# Nanobody mutations at a thioredoxin surface

The target is a thioredoxin from Paenibacillus aquistagni, possibly one domain of a larger protein. The site is a mostly helical surface with neighboring loop residues, and the binder is a 113-residue nanobody.

Target sequence: MNEVSGEQVKAALREGTVLPLMDALYVYSPFCGTCRLAERLLEVVNESLPDCRLMKLNIMRHPDLAAQLRIKSVPCVIKWHSSHPEKQSKYIYAMHSVTHLYEELQGRFDQ

Starting nanobody: DVQLQASGGGSVQAGGSLRLSCVASQNVSSFELLGWYRQVPGSQRERVALIIGKRTNYAGSVEGRFTISRDNAKNSIYLQMNNLKPEDSAVYYCRAWKDEFYWGQGTQVTVSS

Residues are numbered sequentially along each chain, not by an antibody scheme. Every structure and binding change here is a computer prediction, not an experimental observation.

The site spans target residues Arg40 to Pro50 and Ser97 to Gln106. Initially, the nanobody's CDR1 loop meets target Ser97 to Thr99, CDR2 reaches Ser48, Tyr102, Glu103 and Gln106, and CDR3 meets Arg40, Val44, Glu47 and Val98. Its framework touches target Glu47 and Pro50. All mutations are in the nanobody, and each design is compared with the parent, the best design up to that point.

## CDR3 and the target's Val44

What does p.Trp97Val do in CDR3, where tryptophan packs against target Val44 and Val98? The design ranks worse than the parent, and the model cannot place it reliably. Valine is also nonpolar, but probably too small to cover the same surface.

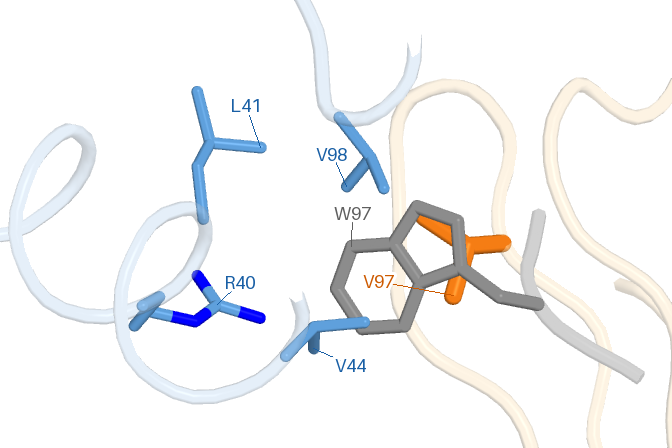
Mutation p.Trp97Val near target Arg40, Leu41, Val44 and Val98, with the old side chain gray, the new one orange and target residues blue. Here and below, any dashes link polar atoms that lie close in one sampled model; the description keeps to bonds found in a majority of the models.

How does p.Gly53Phe fare with p.Phe101Leu, given that CDR2's Gly53 grazes target Thr99 and CDR3's Phe101 rests on target Val44? The pair is computed to be unfavorable. No dependable complex emerges, so added bulk at 53 and a lost ring at 101 both remain possible causes.

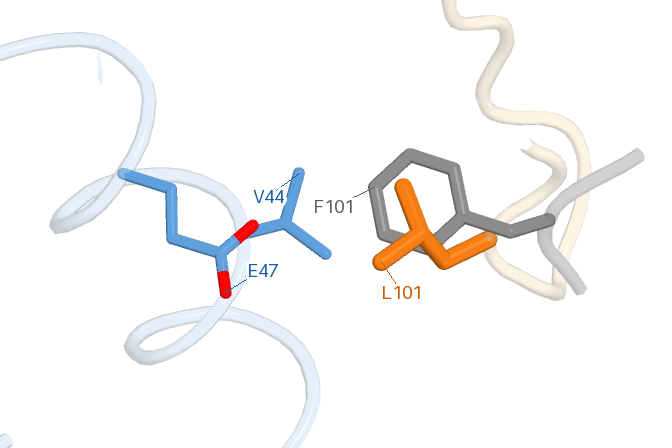
Mutation p.Phe101Leu beside target Val44 and Glu47.

What follows from p.Trp97Phe, which puts a smaller ring where tryptophan meets target Val44 and Val98? By the model, this design is less likely to bind, and its placement is uncertain. Together with the valine result, this suggests that the position benefits from tryptophan's broad double ring.

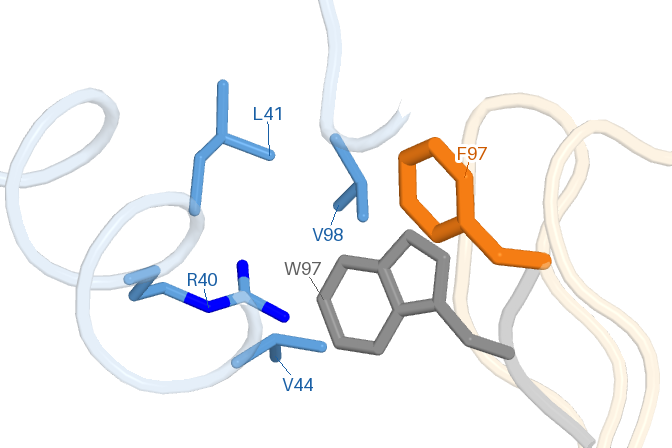
Mutation p.Trp97Phe with target Arg40, Leu41, Val44 and Val98.

## CDR2 and the target's Ser48 and Tyr102

In CDR2, Ile52 lies against target Tyr102 and Lys54 has no lasting contact, so what comes of p.Ile52Val with p.Lys54Arg? The design ranks better and becomes the parent. Val52 still meets Tyr102, Arg54 remains unengaged, and the nanobody's Arg55 gains a hydrogen bond to target Gln106. The loop may settle more comfortably, though neither mutation can be credited separately.

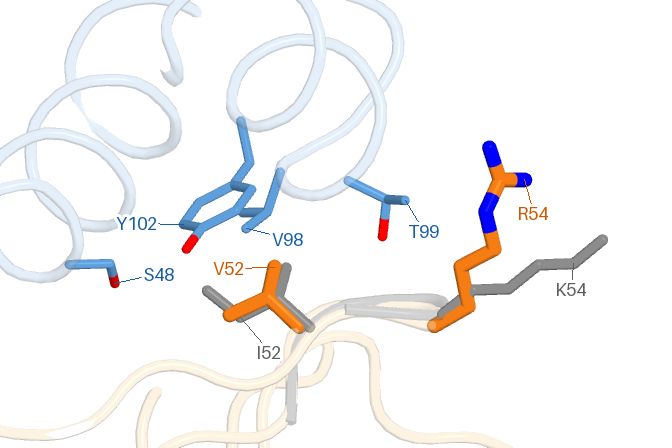
Mutations p.Ile52Val and p.Lys54Arg with target Ser48, Val98, Thr99 and Tyr102.

What is the effect of p.Leu50Ile, where CDR2's leucine sits against target Ser48? It is expected to reduce affinity. Isoleucine touches target Tyr102 as well as Ser48, so the extra contact brings no net benefit. Its branch near the backbone may fit less well than leucine's shape.

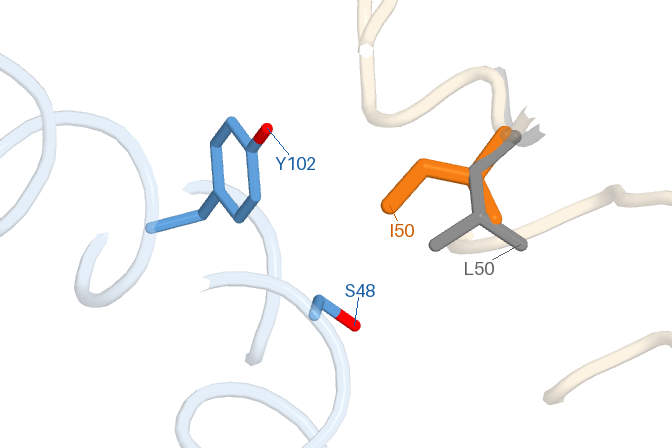
Mutation p.Leu50Ile next to target Ser48 and Tyr102.

What happens with p.Leu33Lys and p.Asn57Lys, when CDR1's Leu33 brushes target Val44 and Ser48, and CDR2's Asn57 hydrogen-bonds to target Tyr102? The design ranks far worse, with no trustworthy binding position. Either lysine could be responsible, by bringing charge near nonpolar surface or by replacing a short hydrogen-bonding side chain.

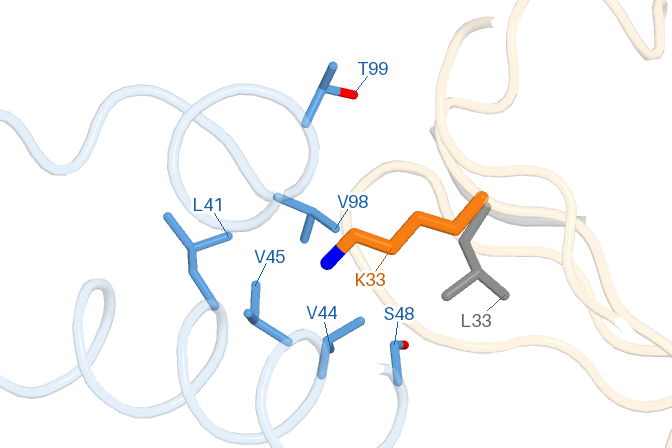
Mutation p.Leu33Lys laid onto the parent's pose, near target Leu41, Val44, Val45, Ser48, Val98 and Thr99.

How do p.Leu50Phe and p.Asn57Phe affect the leucine against target Ser48 and the asparagine bonded to target Tyr102? Together they are computed to be strongly unfavorable, and the model settles on no convincing complex. The rings may crowd this region, and phenylalanine cannot supply asparagine's side-chain hydrogen bond.

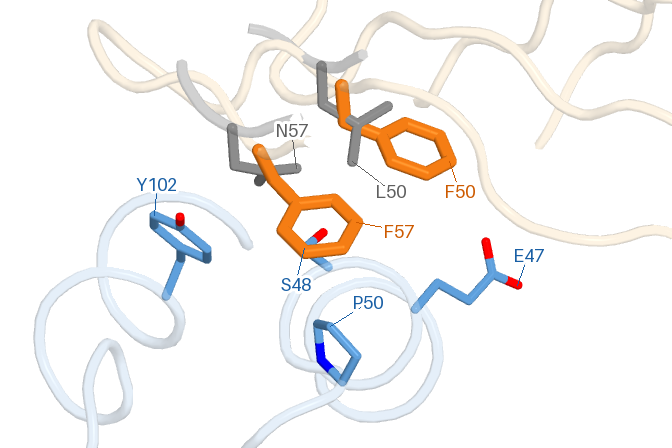
Mutations p.Asn57Phe and p.Leu50Phe with target Glu47, Ser48, Pro50 and Tyr102.

Where does p.Leu50Met leave the design, given leucine's contact with target Ser48? It ranks worse than the parent. Methionine still reaches Ser48, so the contacts do not explain the decline. As with isoleucine, the exact shape seems to matter.

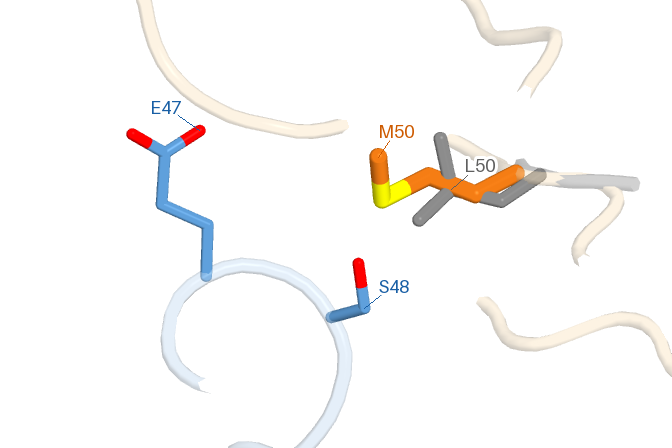
Mutation p.Leu50Met beside target Glu47 and Ser48.

CDR2's Arg55 lies along target Tyr102, Glu103 and Gln106, with a salt bridge to Glu103 and a hydrogen bond to Gln106, so what does p.Arg55His do? The mutation is expected to enhance affinity and is carried forward. In this design, histidine retains only the packing against Tyr102. The contacts do not account for the gain, although a compact ring may be easier to hold in place than a long, flexible arginine.

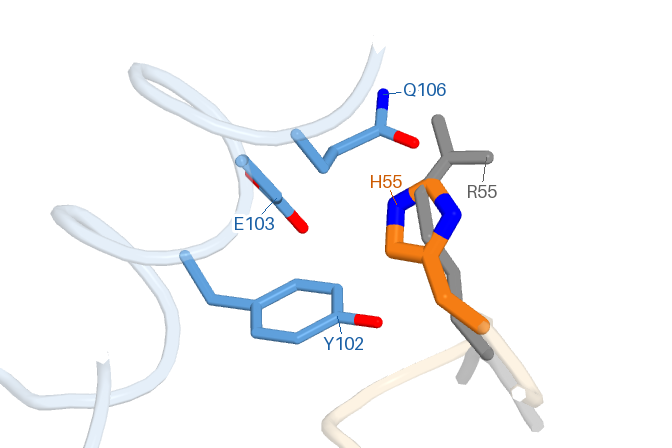
Mutation p.Arg55His with target Tyr102, Glu103 and Gln106.

What results from p.Leu33Val with p.Val52Met, where Leu33 skims target Val44 and Ser48, and Val52 rests on target Tyr102? The model makes this design much less likely to bind. Val33 packs against target Val44 and Val98, while Met52 meets target Ser48 and Tyr102. These added contacts leave the decline unexplained, and the mutations' separate effects are unknown.

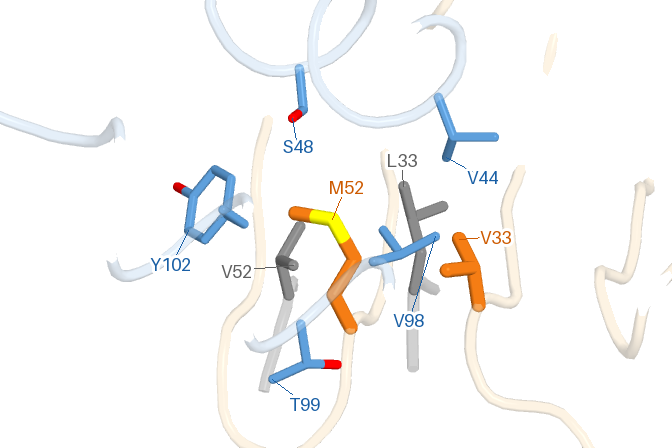
Mutations p.Val52Met and p.Leu33Val with target Val44, Ser48, Val98, Thr99 and Tyr102.

## CDR3 and the edges of the site

How does p.Gly53Tyr combine with p.Phe101Leu, replacing a glancing contact with target Thr99 and a ring on target Val44? The combination is computed to be unfavorable. Tyr53 lies against target Thr99 and Glu103, and framework Arg47 gains contact with target Ser48, but Leu101 loses its hold on Val44. That loss may outweigh the gains, though both designs containing Leu101 also put a ring at 53.

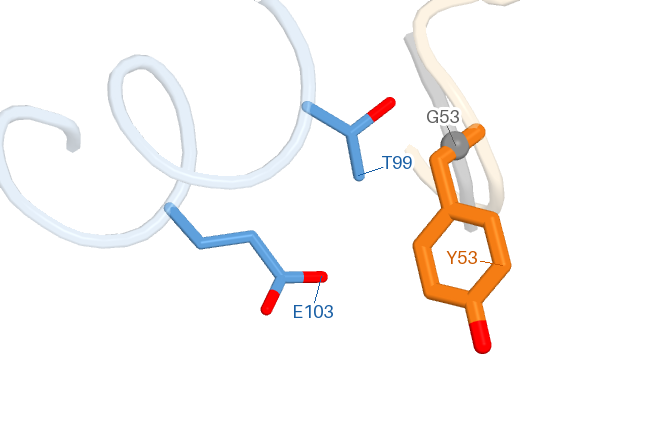
Mutation p.Gly53Tyr near target Thr99 and Glu103.

What do p.Lys98Arg and p.Phe101Tyr bring to CDR3, where Lys98 has no persistent contact and Phe101 packs against target Val44? The design is more likely to bind, by the model, and becomes the parent. Tyr101 keeps the packing and adds a hydrogen bond to target Glu47, while the nanobody's Trp97 gains contact with target Leu41. Arg98 stays unengaged. Tyrosine's hydroxyl is a plausible source of the gain, but it is not tested alone.

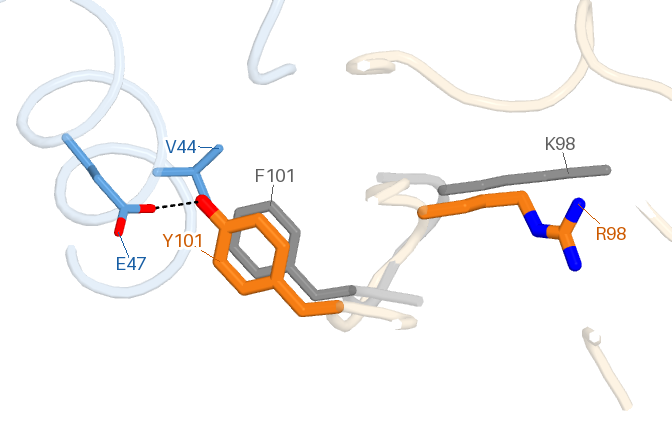
Mutations p.Phe101Tyr and p.Lys98Arg with target Val44 and Glu47.

What does p.Asp99Met change, given that CDR3's Asp99 hydrogen-bonds through its backbone to target Arg40? The ranking is essentially unchanged, and the parent stays. Methionine keeps that bond, which probably explains the tolerance, since a backbone bond needs no particular side chain. The nanobody's His55 loses the packing it has against target Gln106 in this parent.

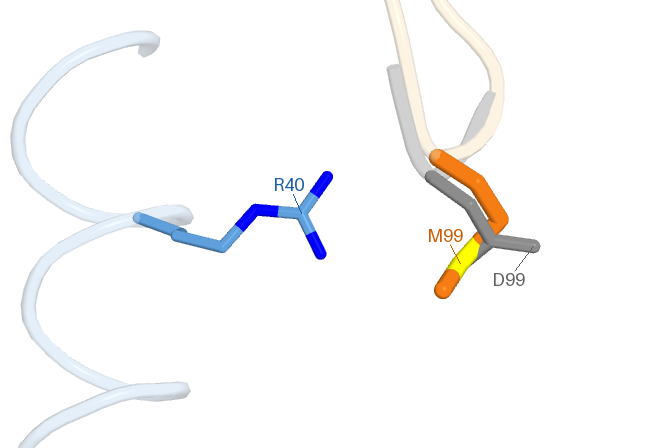
Mutation p.Asp99Met beside target Arg40.

## CDR1 and the target's Ser48 and Ser97 to Thr99

How does the design respond to p.Leu33Glu, at a position only lightly touching target Val44 and Ser48? The mutation is expected to reduce affinity. Glutamate forms a hydrogen bond to Ser48, but this may not repay moving a charge out of water. With the lysine and valine designs also ranking worse, Leu33 may have a shaping role beyond its sparse contacts.

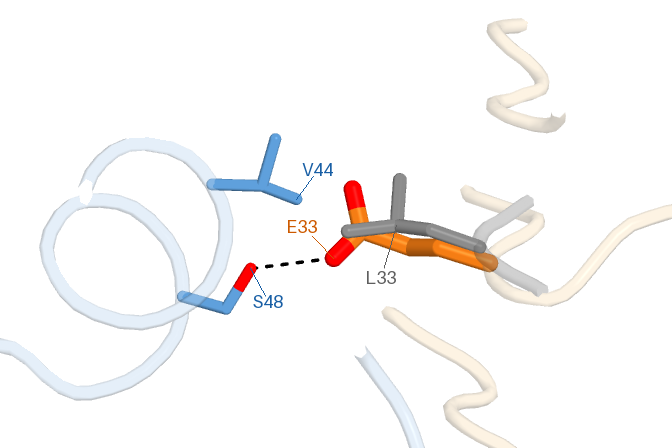
Mutation p.Leu33Glu with target Val44 and Ser48.

What happens when p.Glu32Lys joins p.Gly53Asn? CDR1's Glu32 hydrogen-bonds to target Ser97 and Thr99 and to the backbone of Val98 and Thr99, and packs against Ser97 and Val98; Gly53 just reaches Thr99. The design ranks far worse and cannot be positioned with confidence. Lysine cannot accept hydrogen bonds as glutamate does, a likely cause, although Asn53 may contribute.

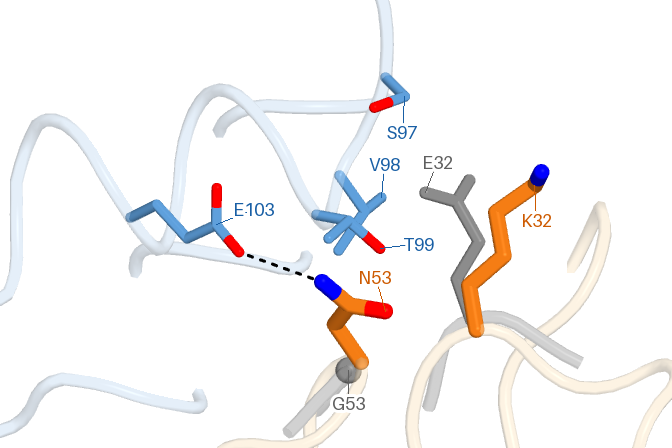
Mutations p.Glu32Lys and p.Gly53Asn with target Ser97, Val98, Thr99 and Glu103.

What comes of p.Glu32Asp with p.Leu50Ala, shortening both the acid bonded to target Ser97 through Thr99 and the leucine on target Ser48? By the model, binding becomes less likely. Asp32 keeps its bonds to Thr99 and the target backbone and its packing on Val98, but loses Ser97. Ala50 makes no lasting contact. Insufficient reach at either position could explain the result.

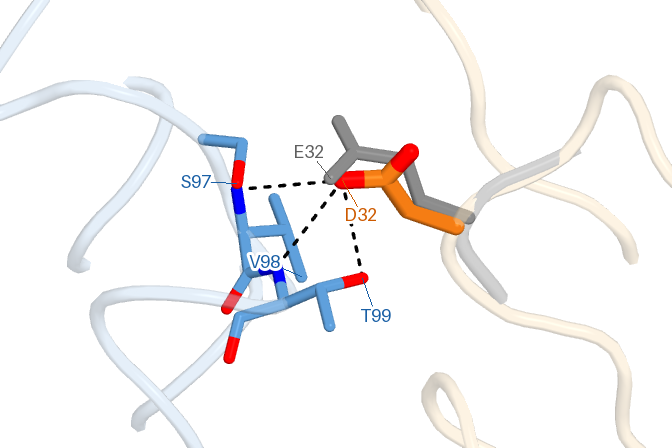
Mutation p.Glu32Asp beside target Ser97, Val98 and Thr99.

How do p.Glu32Ile and p.Asp99Gln fare in place of Glu32's network with target Ser97 through Thr99 and Asp99's backbone bond to target Arg40? They are expected to reduce affinity sharply. Ile32 only packs against target Val98, Gln99 scarcely reaches Arg40, and His55 loses its packing on target Gln106. Since position 99 tolerates methionine, the missing glutamate is the likelier cause, though glutamine's effect is not isolated.

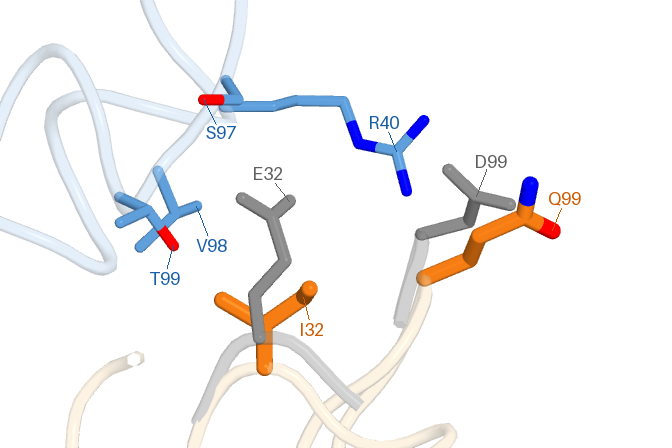
Mutations p.Glu32Ile and p.Asp99Gln with target Arg40, Ser97, Val98 and Thr99.

## Around the target's Glu47 and Ser48

What does p.Leu50Ile do alongside p.Asn57Asp, when Leu50 touches target Ser48 and Asn57 hydrogen-bonds to that residue's backbone and to target Tyr102? The design ranks worse. Ile50 retains its contact, Asp57 merely brushes both partners, and His55 no longer packs against target Gln106. Aspartate lacks asparagine's hydrogen-bond donor, which may matter, but isoleucine is already unfavorable on its own in an earlier parent.

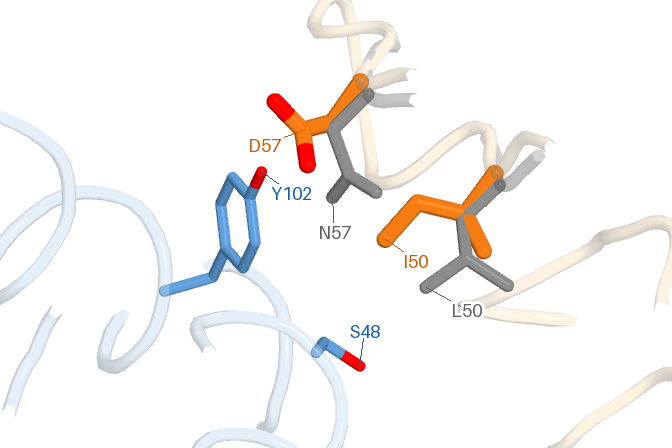
Mutations p.Asn57Asp and p.Leu50Ile with target Ser48 and Tyr102.

In CDR3, Arg95 forms a salt bridge with target Glu47, and Tyr101 hydrogen-bonds to it while resting on target Val44, so what follows from p.Arg95Ser with p.Tyr101Gly? The pair is computed to be unfavorable. Neither small residue keeps a steady contact, and the nanobody's Glu32 loses its bond to target Ser97. Leaving Glu47 without these partners and uncovering Val44 probably both cost something.

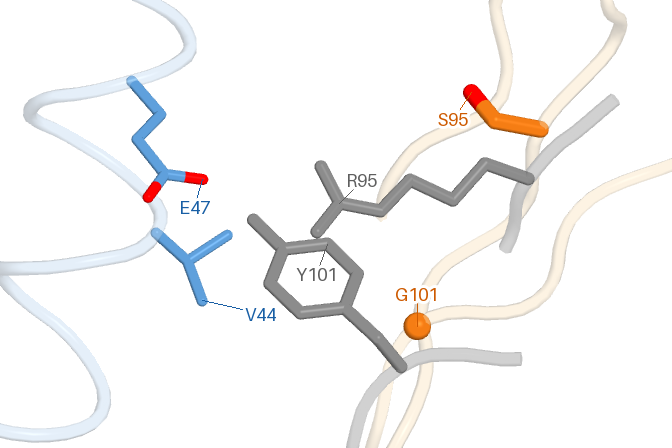
Mutations p.Tyr101Gly and p.Arg95Ser with target Val44 and Glu47.

## What this target wants from a binder

The best design carries p.Ile52Val, p.Lys54Arg, p.Arg55His, p.Lys98Arg and p.Phe101Tyr. It ranks far better than the start, and its predicted interface is moderately confident.

Final nanobody: DVQLQASGGGSVQAGGSLRLSCVASQNVSSFELLGWYRQVPGSQRERVALIVGRHTNYAGSVEGRFTISRDNAKNSIYLQMNNLKPEDSAVYYCRAWRDEYYWGQGTQVTVSS

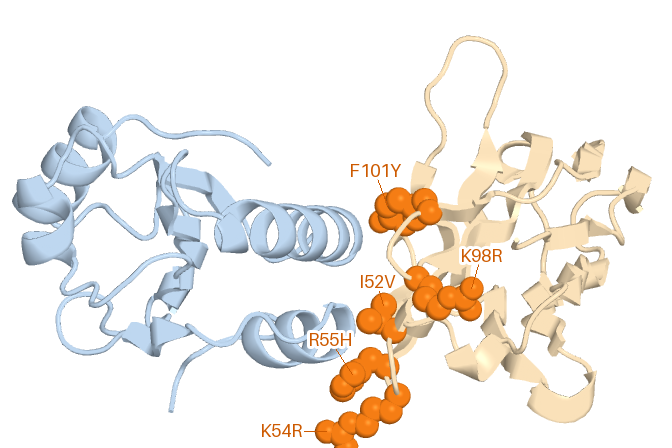
The whole final complex, with the target pale blue, the nanobody pale orange and side chains that differ from the start as orange spheres.

The predictions favor tryptophan at nanobody position 97, covering target Leu41, Val44 and Val98, and glutamate at 32, reaching the polar groups of target Ser97 through Thr99. They favor meeting target Glu47 with a positive charge from Arg95 and a hydroxyl from Tyr101, whose ring also covers target Val44.

Around target Ser48 and Tyr102, the preferred nanobody residues are Leu50 and Val52 for packing and Asn57 for hydrogen bonding. Histidine is favored over arginine at 55, and in the final complex it packs against target Tyr102, Glu103 and Gln106 and hydrogen-bonds to Gln106. Position 99 contacts target Arg40 through its backbone and accepts either aspartate or methionine.

The predictions argue against shrinking Trp97, replacing Leu50 or putting a charge at 33. On the less direct evidence of paired mutations, they also discourage changing Glu32 or Asn57, enlarging Gly53 and removing the ring at 101. They favor a close fit of shape and hydrogen-bond partners over simply adding contacts.